Interviewer: A phenylalanine ends the chain of this target, an SH3 domain-containing protein from an unclassified Acinetobacter. How does our 88-residue minibinder meet it?

Target: MKNLIGGLFAVLCLSALTAHANAQSCPALNAQASQRSAVYQPRLSFQVAGQKGFRTYFYTAPSEQCRQKNLFLIPKDSVTAYEEISIGNQAWISVMYVQNSGSTVEGWMKKKDFKQTGKAGF

Starting binder: DELEEAARRFVELLREELGASVEAFRARDYFVFEIEYEGRRFQFFLRLDGRGAIISYNGVLLEIPLLNPRYSAEKLYREFRDFAKITQ

Predicted structure:
């Protein structure tokens, strides 16, 4: 009794396994963004817009794939923004959020989720 | 505003006495000072109620309690300078 080995091919398998696995890493995307961004001088103040229940997320780089799970702000939360970059019709701001303890959360966020509330400098 | 005036004087001391680069701004309940000195980046947080400050560098934190809420730019400056020496 012999197994029929489909000895027809190695040919097709090679292409399917080389899917685009080499998307740039979030640290690399962040470094590129920081080099190309427009710096705010002085720093700007922004506040999360929207109604109760809305959430806007932190990203480790200005790319959808870099969204941080469960790290978000809600309406009326204020941040200090350092810089801005536009990528593919989406504007991003690099921000710092200071917690009551003095601890900070930093990252990229979608500019459209905020309203500018003034200059943060003095 | 006496606190803001002290904050501005603190920035002057950092720039003039240490040659540091400083960006200063308000965020929530703090004046925030981002300080670059000798190739190191520090954050200094001064409470807007004047009750204390925090210096941060590479996850090392120094809390400065102002038990008798007397602050001065010179005290803030000495606290920063001494912290920068210890963490060198």
């Amino acid at each position: 009794m012999k197994n029929l080995i489909g000895g027809l091919f190695a040919v097709l398998c090679l292409s399917a396994l080389t899917a685009h696995a080499n998307a740039q890493s979030c640290p690399a995307l962040n470094a590129q963004a920081s080099q190309r961004s427009a710096v705010y001088q002085p720093r700007l103040s922004f506040q999360v817009a929207g109604q109760k229940g809305f959430r806007t997320y932190f990203y480790t780089a200005p790319s959808e794939q870099c969204r941080q799970k469960n790290l978000f702000l809600i309406p009326k939360d204020s941040v200090t923004a350092y810089e801005e970059i536009s990528i593919g019709n989406q504007a991003w701001i690099s921000v710092m959020y200071v917690q009551n303890s003095g601890s900070t959360v930093e990252g990229w966020m979608k500019k459209k989720d905020f309203k500018q509330t003034g200059k943060a400098g003095f | 505003d006496e606190l803001e005036e002290a904050a501005r004087r603190f920035v002057e001391l950092l720039r003039e006495e240490l040659g540091a680069s400083v960006e200063a701004f308000r965020a929530r309940d703090y004046f925030v000072f981002e300080i670059e000195y000798e190739g190191r980046r520090f954050q200094f947080f001064l409470r807007l109620d004047g009750r204390g400050a925090i210096i941060s560098y590479n996850g090392v934190l120094l809390e400065i309690p102002l038990l008798n809420p007397r602050y001065s730019a010179e005290k803030l400056y000495r606290e920063f300078r001494d912290f920068a020496k210890i963490t060198q």

Designer: That residue, F122, lies against the binder's A7, R8, A24, F31 and F33. The binder's strands also cover a target sheet bearing T80, Y82, M96 and V98. Every structure and outcome here comes from computation, not from an assay.

Interviewer: What happens with Y30→W and E34→M in the binder's second strand?

Designer: The mutant outperforms the start in silico and becomes the best design so far. W30 still rests on target V98 and G102, while its backbone hydrogen-bond partner shifts from N100 to Q99. M34 trades contact with target Y82 for packing on M96. Binder E23 also gains a salt bridge to target R43. Neither substitution can be credited separately.

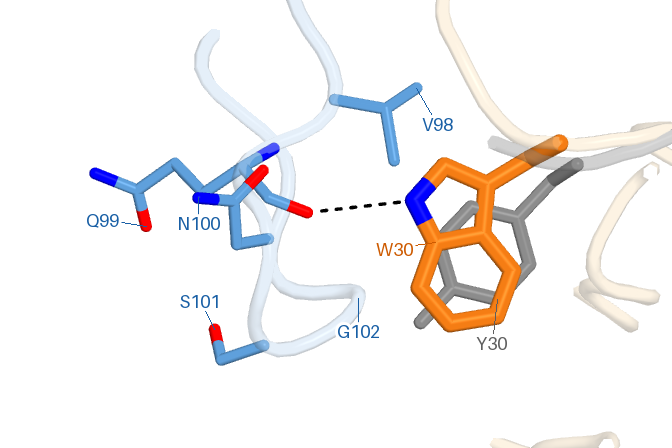
Y30→W beside target V98 to G102, with the old side chain gray, the new one orange and target residues blue. Dashes in these pictures mark polar contacts in a single prediction; some don't hold up in repeat predictions, and the text doesn't count them.

Interviewer: And R8→K, E23→M, F25→H and R28→E?

Designer: This mutant underperforms badly in silico, with no reliable binding pose. It removes the salt bridge's acid, reverses the charge beside target Y97 and N100, and makes the ring lying on T80, Y82, M96 and A120 more polar. Any of these could hurt.

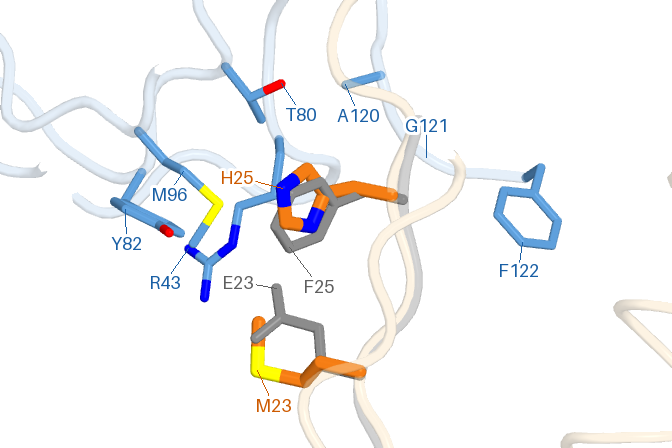
F25→H and E23→M, overlaid on the earlier pose, near target R43, T80, Y82 and M96.

Interviewer: F33→E alone?

Designer: It underperforms heavily in silico, and its placement becomes uncertain. Binder F33 packs against target F122, so a carboxylate probably spoils the nonpolar surroundings that ring needs.

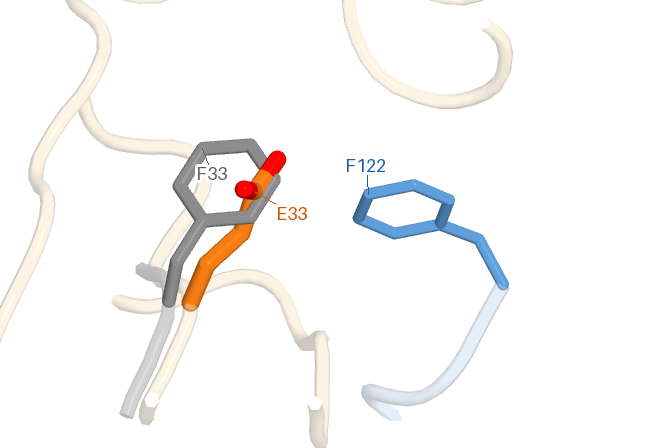
F33→E beside target F122.

Interviewer: How about R8→Y, A24→M, F25→Y and F31→W?

Designer: They underperform by a wide margin in silico, leaving no trustworthy pose. Binder positions 8, 24 and 31 all border target F122, so crowding is plausible, though F25→Y may contribute.

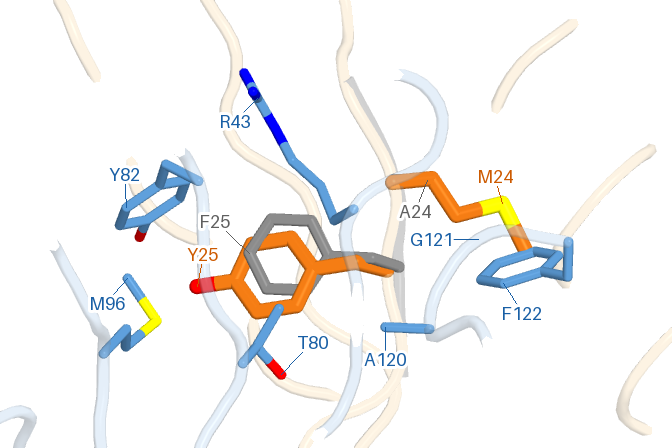
F25→Y and A24→M, overlaid on the earlier pose, near target T80, Y82, M96 and F122.

Interviewer: What of A27→M, R28→K, F33→M and Q43→Y?

Designer: In silico, the mutant underperforms severely and cannot be placed with confidence. It takes an aromatic ring away from target F122, alters R28's hydrogen-bonding group, and enlarges two residues that only graze the sheet. The cause stays unresolved.

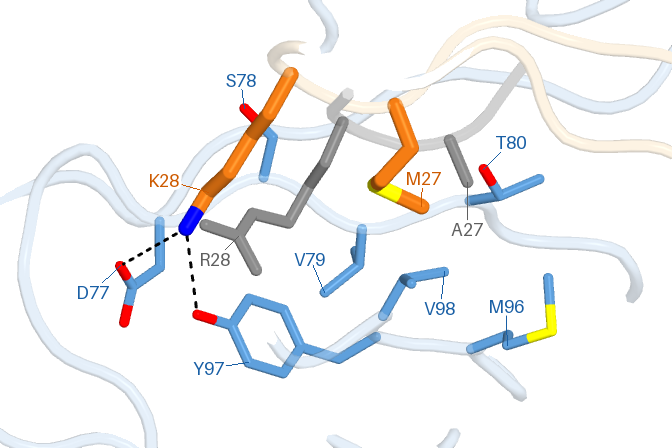
R28→K and A27→M near target S78, T80, Y97 and V98.

Interviewer: E23→D, V32→T, Q43→A and F45→Y?

Designer: The set underperforms sharply in silico, again without a dependable pose. T32 and Y45 both bring hydroxyls toward target V98, which may disfavor that nonpolar patch, but neither is isolated.

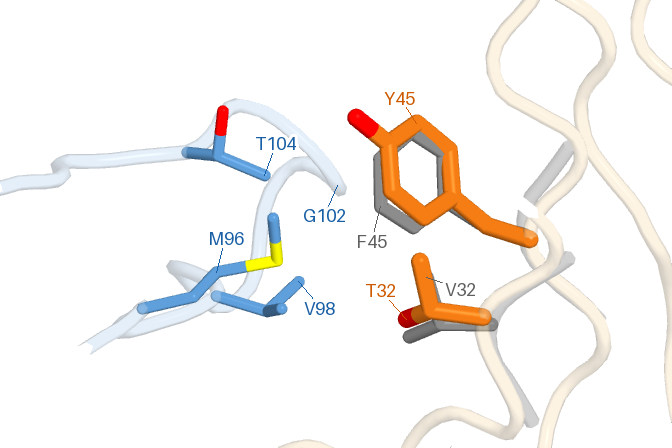
F45→Y and V32→T near target M96, V98, G102 and T104.

Interviewer: What does L61→R do in the fifth strand?

Designer: It roughly ties the best design so far in silico and is not kept. The leucine has no lasting target contact, whereas arginine reaches the backbone of target S101. That hydrogen bond brings no evident gain.

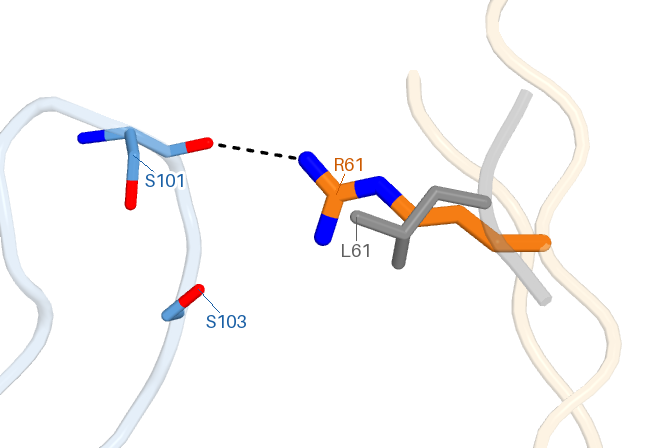
L61→R near target S101 and S103.

Interviewer: Y57→S, in the fourth strand?

Designer: Performance in silico is about unchanged. Neither side chain steadily touches the target. Binder W30 loses its hydrogen bond to target Q99, apparently at little cost.

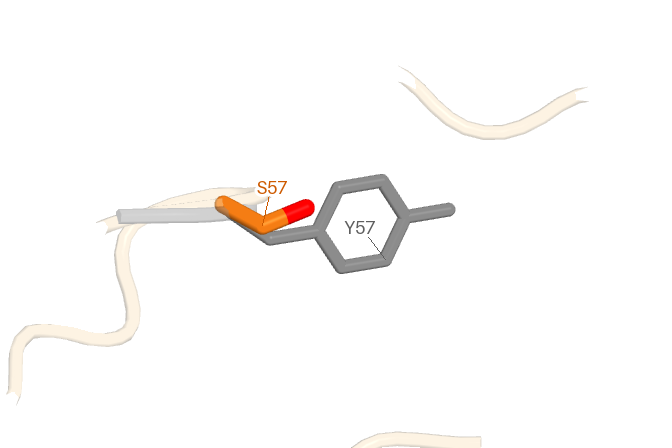
Y57→S, with no target residue close enough to draw.

Interviewer: And Q43→L, in the third?

Designer: It comes out level in silico. The glutamine only brushes target M96, T104 and E106, and leucine makes no stable contact. Elsewhere, binder F45 gains packing on G102 while R28 and M34 lose some. The best design so far is still the Y30→W, E34→M mutant.

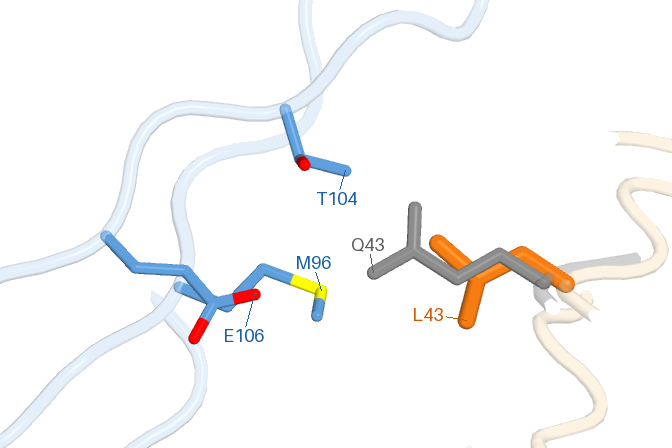
Q43→L near target M96, T104 and E106.

Interviewer: How do E23→D, L61→R, I64→V and I86→A fare?

Designer: Together they outperform the best design so far in silico, and all are carried forward. The shorter D23 keeps the salt bridge to target R43, R61 bonds to S101's backbone, and V64 and A86 make no steady target contact. Since L61→R alone was neutral, these contacts leave the gain unexplained.

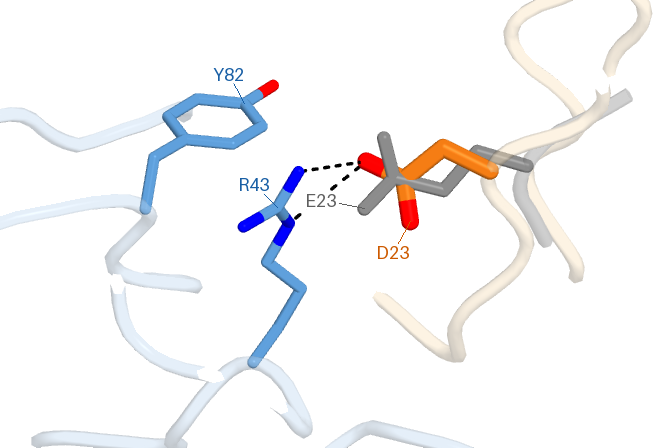
E23→D near target R43 and Y82.

Interviewer: F25→H with Q43→N?

Designer: The pair underperforms drastically in silico, with no credible pose. Binder F25 spans target R43, T80, Y82, M96 and A120, while Q43 is marginal and tolerated leucine. I suspect the smaller, more polar histidine, without proof.

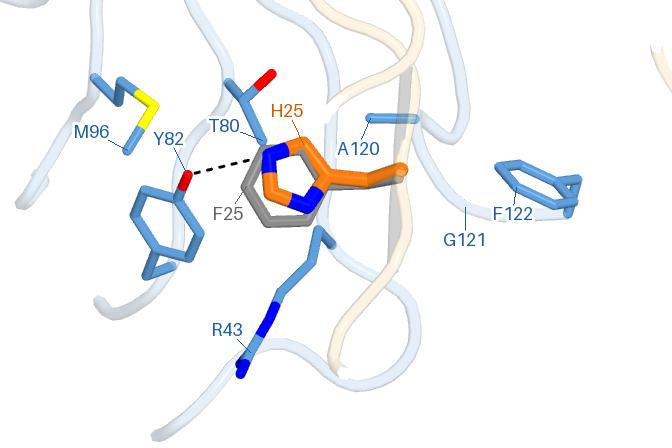
F25→H among target R43, T80, Y82, M96 and A120.

Interviewer: What about F45→L, in the third strand?

Designer: It outperforms by a large margin in silico and is kept. Leucine retains packing on target V98 and T104 and adds G102. Binder V32 now packs on M96, I54 reaches G102, and Q43 hydrogen-bonds to T104, although W30 loses its bond to Q99. The smaller side chain probably lets the sheets settle closer.

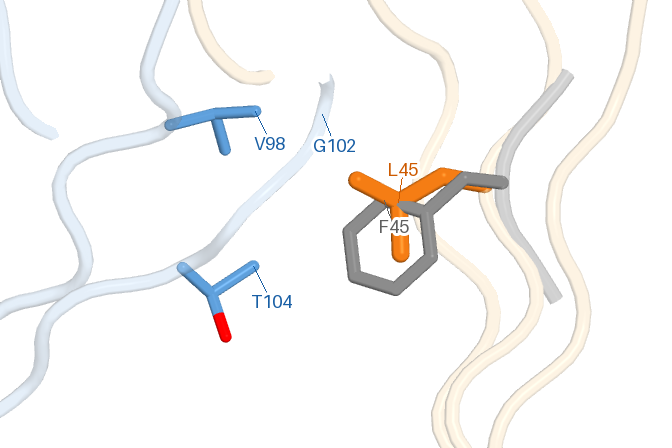
F45→L against target V98, G102 and T104.

Interviewer: And M34→N?

Designer: This mutant outperforms in silico, becoming the best design so far. Asparagine gives up packing on target M96 and hydrogen-bonds to Y82, as the original glutamate did. A short, neutral polar group seems to suit that tyrosine.

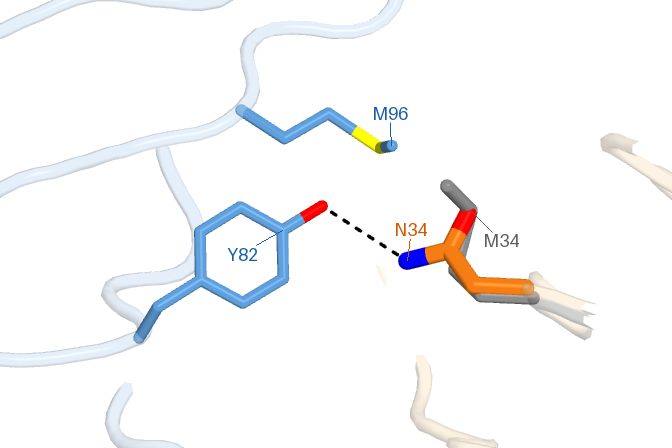
M34→N near target Y82 and M96.

Interviewer: V32→F, on the same strand?

Designer: It underperforms substantially in silico. The ring extends valine's contact with target M96 to V98 and T104, but binder L45 loses those two partners and I54 loses G102. The added bulk appears to displace better-fitting neighbors.

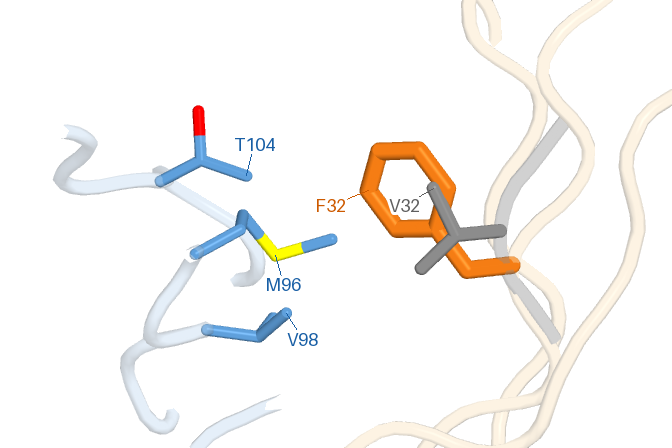
V32→F against target M96, V98 and T104.

Interviewer: F25→Y with R26→Y, in the first strand?

Designer: In silico they underperform markedly. Y25 keeps its packing and hydrogen-bonds to target Y82, while binder N34 loses that bond. Y26 retains the backbone bonds to target T80 and A120 but lacks arginine's bonds to the backbone of K119 and G121. Binder L45 and I54 shed contacts too. Either substitution could be responsible.

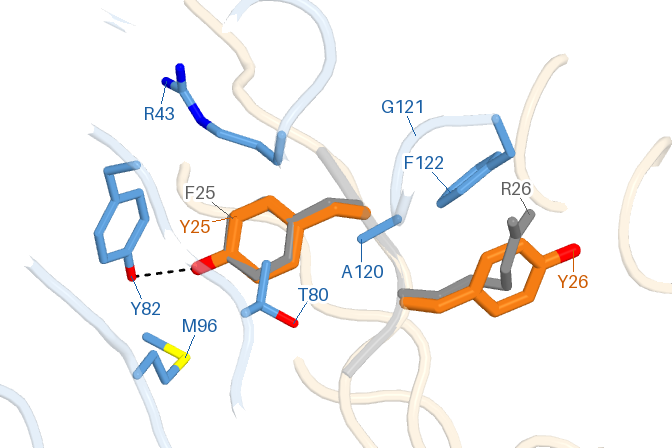
F25→Y and R26→Y near target T80, Y82, A120, G121 and F122.

Interviewer: E63→D, in the fifth strand?

Designer: It makes no real difference in silico and is not adopted. The charge is conserved, and neither acid has a persistent target contact.

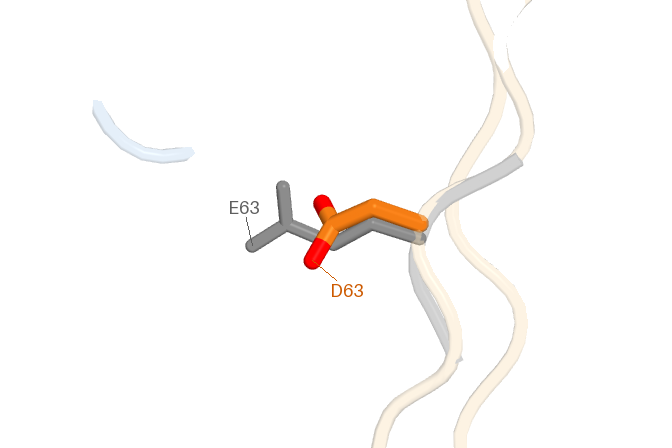
E63→D, with no target residue near enough to draw.

Interviewer: R28→V, in the loop after the first strand?

Designer: The mutant performs about equally in silico, so arginine stays. Valine only skims target S78, giving up hydrogen bonds to Y97, V98 and N100. Binder R26 loses its bonds to T80 and G121, while W30 gains packing on S101. The contacts don't explain why so much is dispensable.

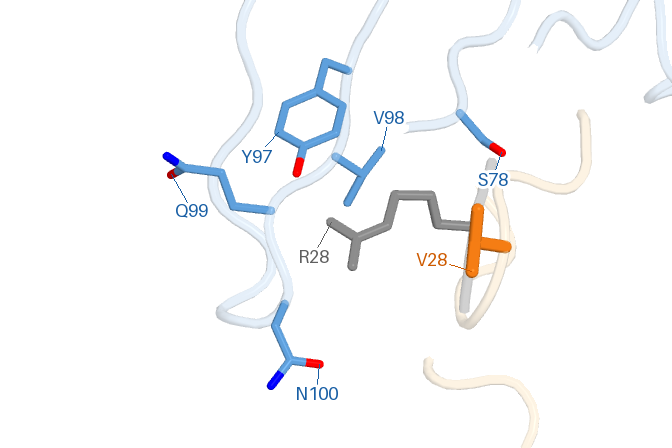
R28→V near target S78, Y97, V98 and N100.

Interviewer: And F25→E?

Designer: It underperforms greatly in silico, with no convincing pose. Glutamate replaces the ring covering target T80, Y82, M96 and A120. Nearby R43 apparently cannot compensate for lost packing and a charge on that largely nonpolar surface.

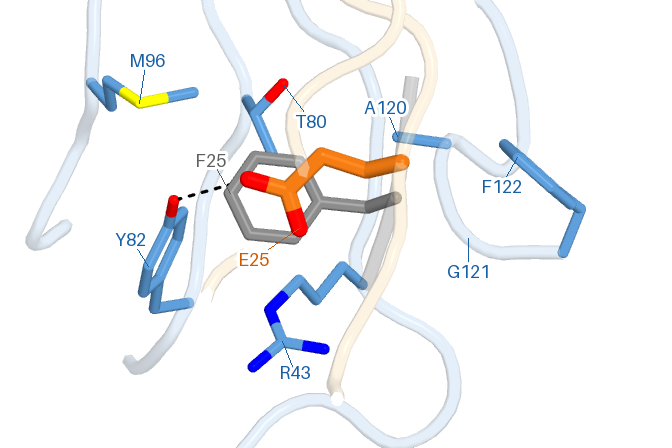
F25→E among target R43, T80, Y82, M96 and A120.

Interviewer: Which design is best overall?

Designer: The one carrying E23→D, Y30→W, E34→N, F45→L, L61→R, I64→V and I86→A. It far outperforms the start in silico, with a confidently predicted interface.

Its sequence is: DELEEAARRFVELLREELGASVDAFRARDWFVFNIEYEGRRFQFLLRLDGRGAIISYNGVRLEVPLLNPRYSAEKLYREFRDFAKATQ

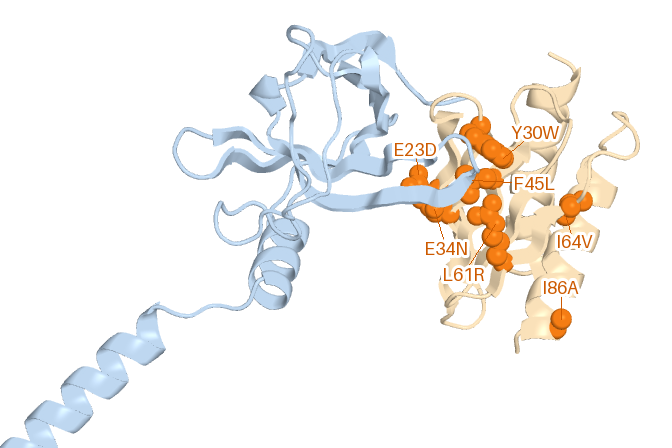
The final complex, with the target pale blue, the binder pale orange and side chains that differ from the start as orange spheres.

Interviewer: So what does this target want from a binder?

Designer: The predictions favor a nonpolar cradle for target F122, including binder A24, F31 and F33, and a phenylalanine at 25 across target T80, Y82, M96 and A120. Every mutant replacing F25 fares far worse, though only glutamate is tested alone. Over target M96, V98 and T104, they favor compact aliphatic side chains, V32 and L45, with W30 alongside.

Among polar contacts, they favor N34 facing target Y82. The best design also keeps an acid at 23 for target R43 and R26 along the target's tail, though neither is isolated. Binder positions 28, 57, 61 and 63 each tolerate a change. The predictions argue against acids at 25 or 33, phenylalanine at 32, and assuming that more contacts mean a better design.